Biochemist: Which surface of the target does the binder cover? The target is tetratricopeptide repeat protein 23-like isoform X1 from Salmonidae, possibly just one domain, and the design is a 63-residue minibinder.

Target sequence: MNDNFTMTNTRSKPGLGLVEGGESDKGLASVSQRGMDDTGESMMMTPEEKLTQYDSRAQAFADTQQFDACIQDLVRCVALTRLVYGDGQLKLAQAHVRLAKAYLQFKGWAVQAQEHSARASELLPFCTPNSTSREDRVHILTCLLNIYLTQGGATLLLAKYPLPTLFL

Starting binder: MEEDLRLLLEQKRDFEEMEEEARYSTRDPKRRERNVRWFRDEIRELDRRIRDAKREYERERRR

Here is the predicted structure of the unmutated complex.
């Protein structure tokens, strides 16, 4: 279950439409050769541009089963989402859940999966829509479902494998 | 388990870099302070996990 459903939700969600601003400038991002290096990202890219790049790259790493690289980019996505959108945004809760699922499914790191699921759960009450868009309500409910499934999976893993390595 | 420790160390490096970026990229002092504190708290938790992972790595190596 660590494959397409989880990453598809994260990848296709309008919450990751962090690209909402970035996509309107995608012509600049698509021609940004100054950030074409495969290793460290250019410090000249804006946080929004970096977020778009890491989001796409994390999905590509997941699709090619490069799970540690995927997790590294998902960690970057959480941090940049906070920088770009701040606290109390649905996008931040979604980023935490995406990372939590990856920790659980790709590494079996149940403690870190629980931690990020808890962070997402703490954020969701502050994301209640003042706009009552049906799409936003669906995204919130989907996020809640993913939190619950990830917390349940992590709890089950800890009950089955009470080893220190599972608590990293 | 060396791979796990390497991953944690890389996460810490990224957060240290992003903490510094938050100090200079955000003009609103309140938002900047909350972001910097968040990164600092995350780094503190990572340090705890890195210590635990190092302890586990040393335990495995001595067996």
């Amino acid at each position: 279950m660590n494959d397409n459903f989880t990453m598809t939700n994260t990848r296709s969600k309008p919450g990751l439409g962090l690209v909402e601003g970035g996509e309107s400038d995608k012509g600049l991002a698509s021609v940004s050769q100054r950030g074409m290096d495969d290793t460290g990202e250019s410090m000249m890219m804006t946080p929004e541009e970096k977020l778009t790049q890491y989001d796409s790259r994390a999905q590509a790493f997941a699709d090619t089963q490069q799970f540690d690289a995927c997790i590294q980019d998902l960690v970057r996505c959480v941090a940049l989402t906070r920088l770009v959108y701040g606290d109390g945004q649905l996008k931040l809760a979604q980023a935490h859940v995406r990372l939590a699922k990856a920790y659980l499914q790709f590494k079996g790191w149940a403690v870190q999966a629980q931690e990020h699921s808890a962070r997402a759960s703490e954020l969701l009450p502050f994301c209640t829509p003042n706009s009552t868009s049906r799409e936003d309500r669906v995204h919130i409910l989907t996020c809640l479902l993913n939190i619950y499934l990830t917390q349940g999976g992590a709890t089950l893993l800890l009950a089955k494998y009470p080893l220190p390595t599972l608590f990293l | 388990m060396e791979e796990d420790l390497r991953l944690l160390l890389e996460q810490k490096r990224d957060f240290e870099e992003m903490e510094e970026e938050a100090r200079y990229s955000t003009r609103d002092p309140k938002r900047r302070e909350r972001n910097v504190r968040w990164f600092r708290d995350e780094i503190r938790e990572l340090d705890r996990r890195i210590r635990d992972a190092k302890r586990e790595y040393e335990r495995e190596r001595r067996r």

Structural biologist: The binder's two helices cover a mostly helical surface. There the target offers hydrophobic V75, A79, L80 and L83 and aromatic Y103 and W109, along with charged K50, R76, E115 and R119. Every structure and effect on binding here is computed rather than measured.

Biochemist: Is the binder substitution E10→R predicted to enhance binding?

Structural biologist: No, it reduces predicted binding. E10, in helix 1, rests against target Q72 and forms a salt bridge with target R76. The mutant cannot be placed reliably, so its contacts are unknown, but arginine probably turns that attraction into repulsion.

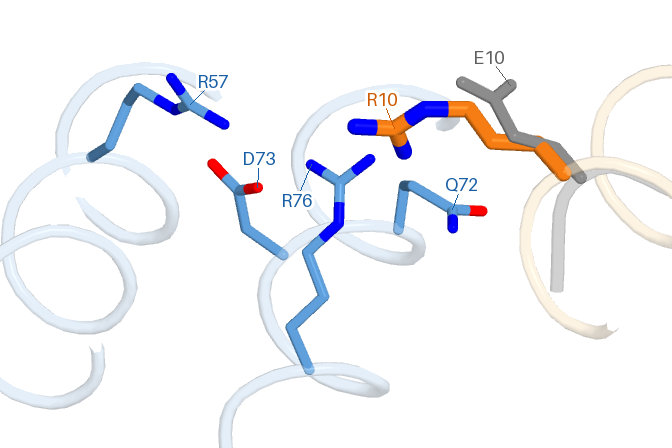
E10→R laid onto the earlier pose near target Q72 and R76, with the old side chain gray, the new one orange and target residues blue. Dashes in these pictures mark polar contacts in a single prediction; the text counts only contacts that most of the models share.

Biochemist: In the model, does E21→L/R49→A tighten or loosen the complex?

Structural biologist: Neither; modelled binding is about the same. In helix 1, position 21 trades a salt bridge with target K50 for hydrophobic contact with target L83. In helix 2, alanine gives up R49's bridge to target E115 and only grazes target Q112. The binder shifts, and the new packing may offset the lost charge pairs.

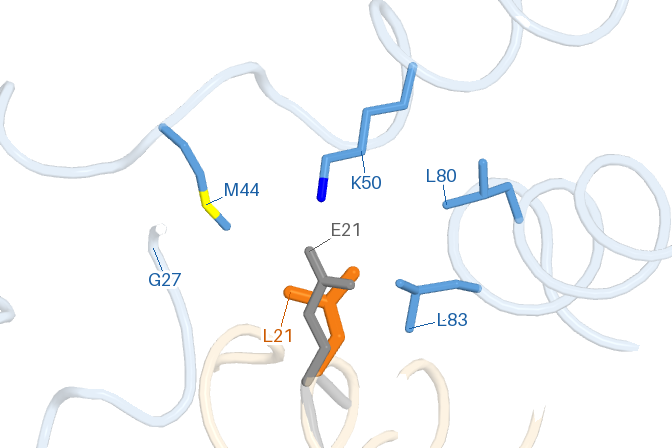
E21→L near target K50, L80 and L83, with the old binder laid onto the new pose.

Biochemist: If the binder carried Q11→H, would its predicted binding get stronger?

Structural biologist: Yes, it is predicted to strengthen, and this mutant becomes the current lead. Q11, in helix 1, touches target V75 and hydrogen-bonds to target Y103. Histidine keeps both interactions and also lies against Y103, which suggests that a compact polar ring suits this site. The binder moves too, bringing its L8 against target L168, so the gain may not be purely local.

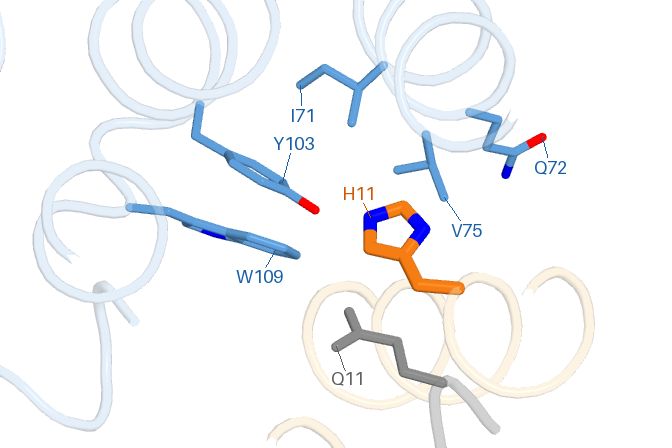
Q11→H with target I71, Q72, V75, Y103 and W109.

Biochemist: Does adding L8→Y/A53→N enhance binding in the model?

Structural biologist: No, it reduces modelled binding. In helix 1, tyrosine keeps L8's contact with target W109 but exchanges target L168 for packing and a hydrogen bond with target Q112. In helix 2, A53 brushes L168, whereas asparagine finds no lasting partner. The binder shifts and its H11 loses packing against target Y103, which may outweigh the new bond.

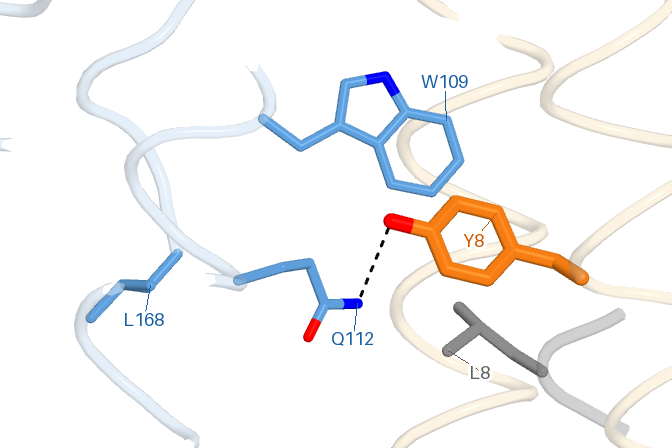
L8→Y with target W109, Q112 and L168.

Biochemist: Does E21→D tighten or loosen the computed complex?

Structural biologist: It loosens the computed complex. Aspartate keeps the charge but is one methylene shorter, apparently too short to hold the bridge to target K50. Unlike the earlier leucine, it makes no replacement contact. The pose also shifts, and binder H11 again loses its packing against target Y103.

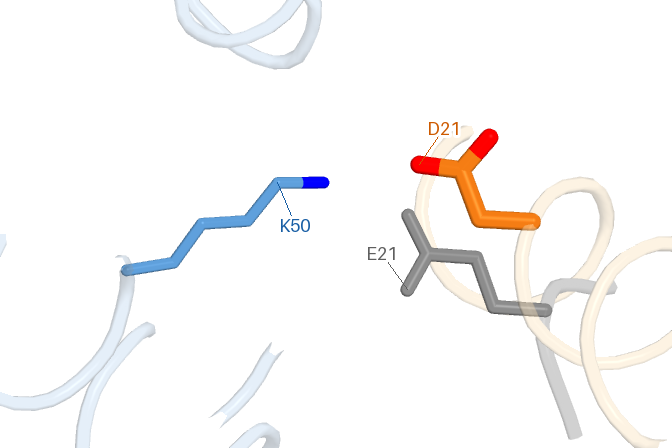
E21→D with target K50.

Biochemist: With Y24→G/E45→G, would binding be expected to get stronger?

Structural biologist: Yes, predicted binding gets much stronger, and both substitutions join H11 in the current lead. Position 24, in helix 1, has no stable target contact before or after. E45, in helix 2, presses against target E115, so glycine plausibly relieves repulsion between the negative charges. The binder also resettles, with its F39 meeting target R82. Neither substitution can be credited alone.

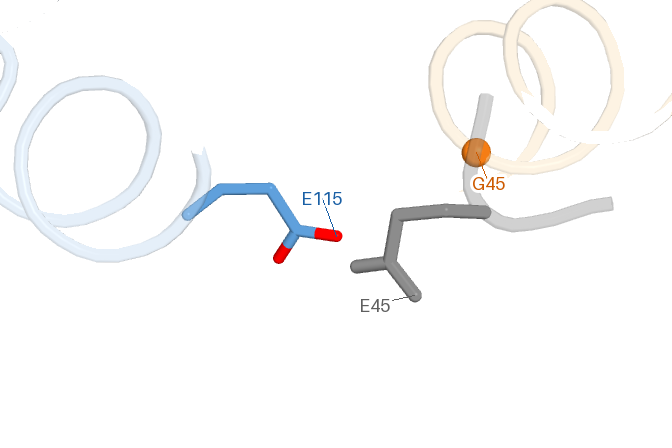
E45→G with target E115.

Biochemist: Does the A22→L/F39→L mutant enhance predicted binding?

Structural biologist: No, it sharply reduces predicted binding. Leucine at 22, in helix 1, makes fuller contact with target L83 than alanine does. But F39, in helix 2, lies against target A79 and R82, and leucine there holds neither. Binder M18 also loses target L80. Losing the ring's broad surface is a likely cause, though the added bulk at 22 could contribute.

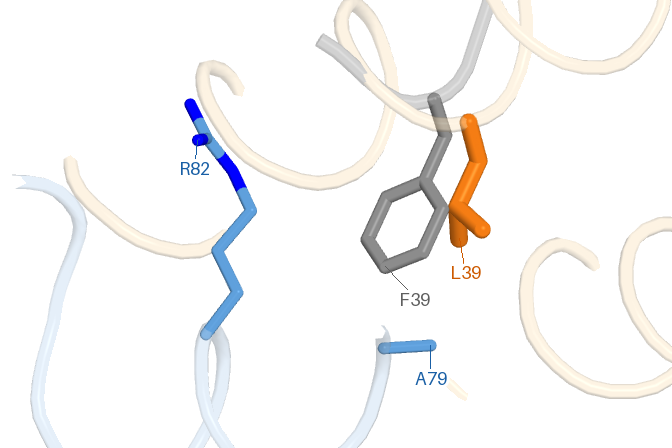
F39→L with target A79 and R82.

Biochemist: In the model, does F15→I tighten or loosen the complex?

Structural biologist: It loosens the modelled complex. F15, in helix 1, spans target V75 and A79, while the shorter, branched isoleucine reaches only V75. Binder M18, W38 and F39 pick up contacts, but these apparently cannot replace the ring's coverage of this hydrophobic patch.

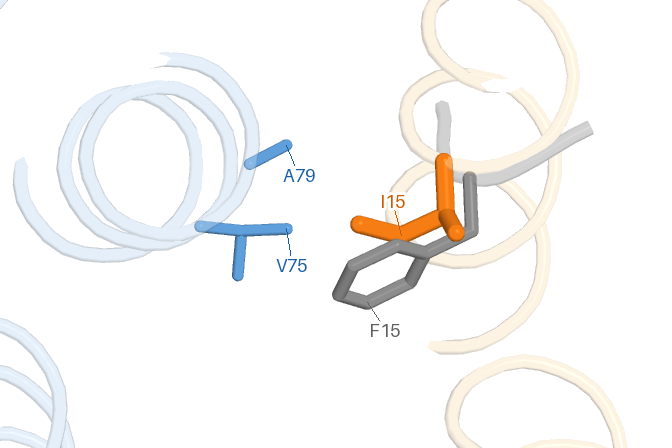
F15→I with target V75 and A79.

Biochemist: If the binder carried H11→W/T26→I, would computed binding get stronger?

Structural biologist: No, it is predicted to weaken greatly. In the current lead, H11 sits against target V75 and Y103 and hydrogen-bonds to the latter, while loop residue T26 has no settled partner. The mutant's placement is too uncertain to read contacts from. Tryptophan may be too large for a site that accepts glutamine and histidine.

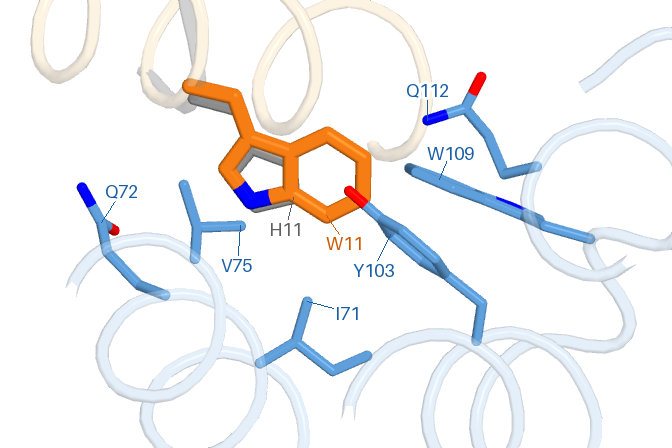
H11→W laid onto the earlier pose near target V75, Y103 and W109.

Biochemist: Is S25→F/R49→N predicted to enhance binding?

Structural biologist: Yes, it enhances predicted binding, and the current lead takes on both substitutions. S25, at the end of helix 1, only skims target L83, whereas phenylalanine covers target P47 and L83, both good partners for a nonpolar ring. R49 touches target V111 and bridges to target E115; asparagine instead rests against E115 and hydrogen-bonds to target Q112. Either change, or both, could account for the gain.

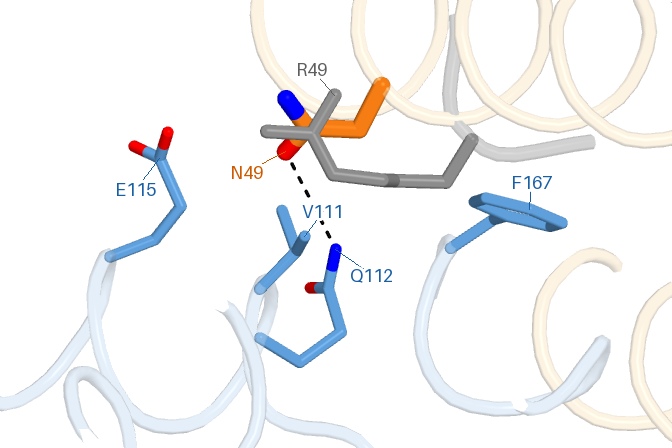
R49→N with target V111, Q112, E115 and F167.

Biochemist: Does E56→K/Y57→W make the modelled complex tighter or looser?

Structural biologist: The modelled complex gets looser. Near the end of helix 2, E56 leans on target F167 and Y57 on target P164. Neither replacement keeps a steady contact, and binder N49 loses its hydrogen bond to target Q112. The original pair seems to fit the target's C-terminal stretch better, despite tryptophan's larger surface.

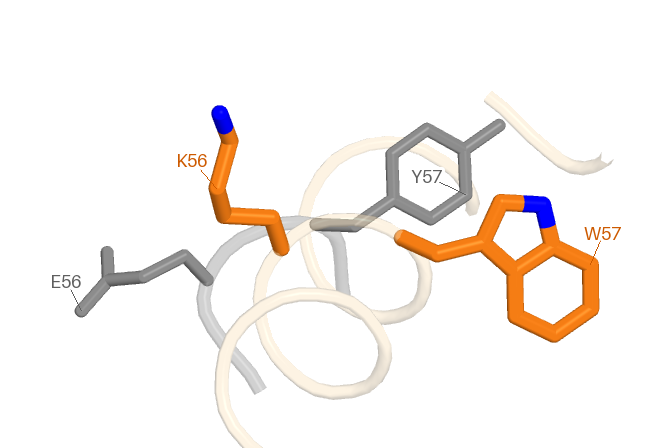
E56→K/Y57→W, with the old binder laid onto the new pose and no target residue close enough to draw.

Biochemist: Would E42→D make predicted binding stronger?

Structural biologist: No, predicted binding becomes much weaker. E42, in helix 2, both lies along target R119 and forms a salt bridge with it. Aspartate bridges to target R82 as well as R119, but loses the packing. The binder shifts, breaking the hydrogen bonds from its N35 to R82 and its N49 to target Q112. The shorter side chain may satisfy its charge at the expense of the surrounding fit.

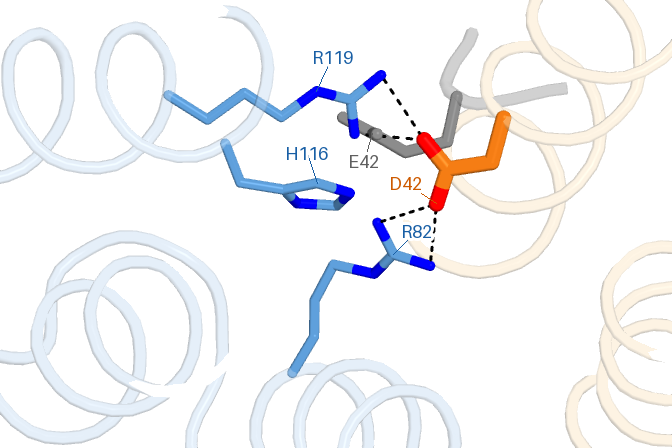
E42→D with target R82, H116 and R119.

Biochemist: Does M18→F/T26→I enhance computed binding?

Structural biologist: No, it reduces computed binding. M18, in helix 1, contacts target A79 and L80. Phenylalanine keeps these and adds target R76, while I26 in the loop just grazes target L83. However, binder H11 loses its packing against target Y103, and binder N35 its hydrogen bond to target R82. Flexible methionine may accommodate the rest of the interface better, though the loop substitution could share responsibility.

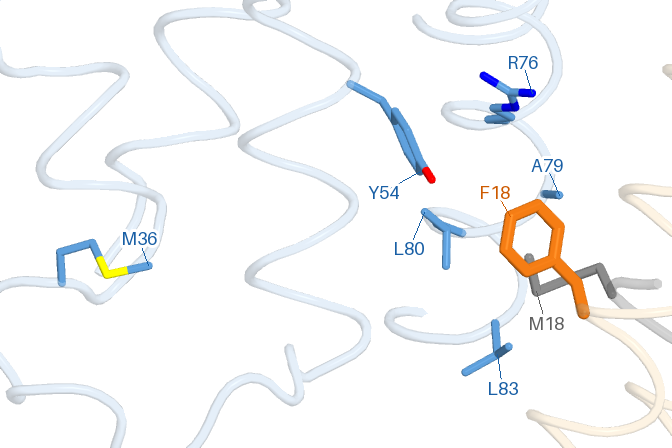
M18→F with target R76, A79, L80 and L83.

Biochemist: In the model, does L5→E/E42→Y tighten or loosen the complex?

Structural biologist: Neither; modelled binding is essentially unchanged. Position 5, in helix 1, loses a faint contact with target L168. Tyrosine at 42 gives up the salt bridge but stays against target R119, adding packing and a hydrogen bond with target H116. Binder D4 loses its bridge to target K107. Taken with the aspartate result, this suggests that reach and packing matter more than charge at 42.

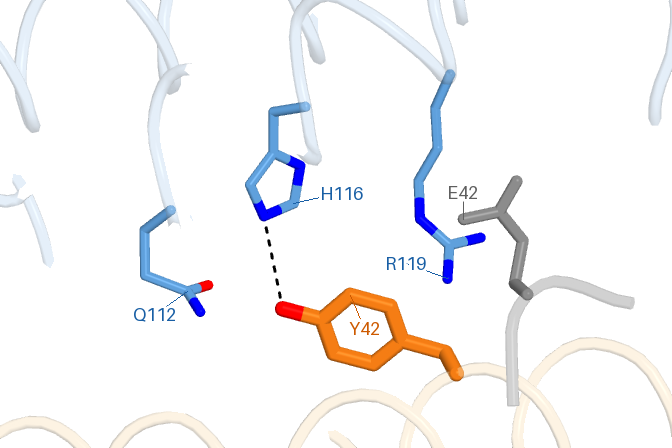
E42→Y with target Q112, H116 and R119.

Biochemist: If the binder carried R34→W, would binding be expected to strengthen?

Structural biologist: No, predicted binding stays about the same. In the current lead, R34 of helix 2 hardly reaches target R82. Tryptophan hydrogen-bonds to D87 in a target loop, but binder N49 loses its bond to target Q112, so gain and loss may cancel.

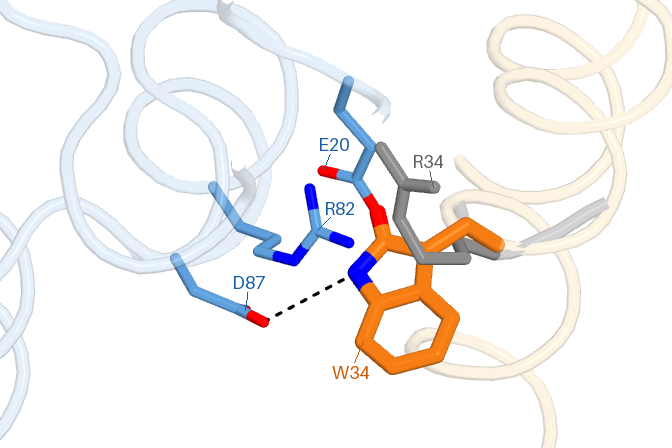
R34→W near target R82 and D87, with the old binder laid onto the new pose.

Biochemist: Does F39→M/N49→R enhance binding in the model?

Structural biologist: No, modelled binding is about the same. F39 contacts target A79, R82 and L83, and methionine retains only A79. The restored arginine at 49 keeps the hydrogen bond to target Q112 and touches target V111 instead of E115. The binder shifts, and its D4 loses target K107. Methionine may preserve enough packing where leucine does not, or arginine may compensate.

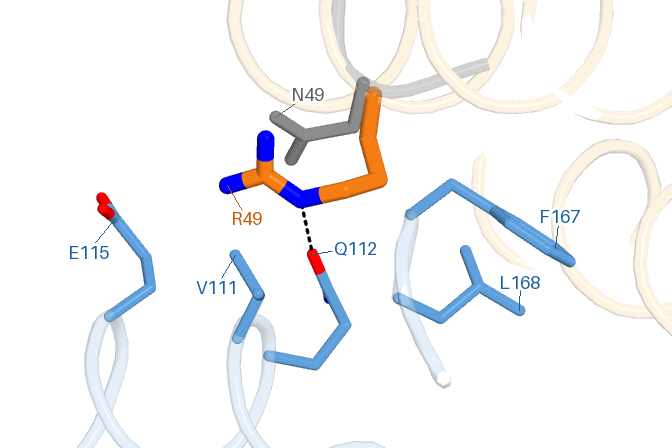
N49→R near target V111, Q112 and E115, with the old binder laid onto the new pose.

Biochemist: Which design comes out best overall?

Structural biologist: The one carrying Q11→H/Y24→G/S25→F/E45→G/R49→N. It is predicted to bind far better than the starting binder, and its interface is modelled with confidence.

Final binder: MEEDLRLLLEHKRDFEEMEEEARGFTRDPKRRERNVRWFRDEIRGLDRNIRDAKREYERERRR

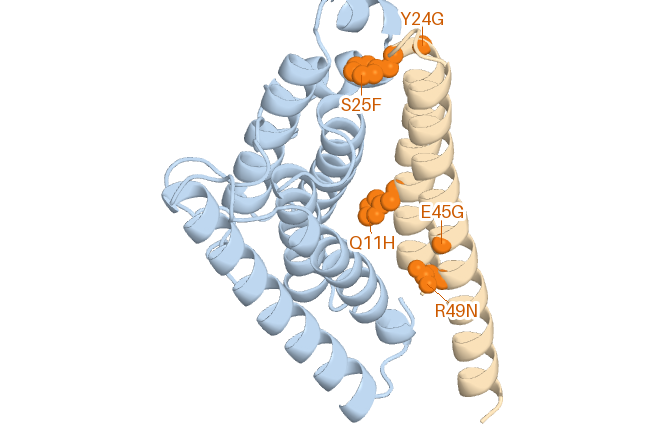
The whole final complex, with the target pale blue, the binder pale orange and side chains that differ from the start as orange spheres.

Biochemist: So what does this target want from a binder?

Structural biologist: Along helix 1, the predictions favor a compact, hydrogen-bonding ring at 11 against target Y103, and hydrophobic F15, M18 and F25 across target V75, A79, L80 and L83. Binder L7 and L8 cover target W109, while acidic D4, D14 and E21 pair with target K107, R76 and K50, respectively.

Along helix 2, they favor a nonpolar side chain at 39 that reaches target A79, enough length at 42 to lie along target R119, and a hydrogen-bonding partner for target Q112 at 49. Binder E56 and Y57 hold the target's C-terminal stretch. Glycines at 24 and 45 are favored as a pair, plausibly because an acid beside target E115 is removed. The support for F25 and N49 is also joint.

The predictions argue against arginine at 10, shortened acids at 21 and 42, a smaller branched residue at 15 and, less certainly, bulkier rings at 8, 11 and 18. A new contact seems to help little when it costs established ones elsewhere.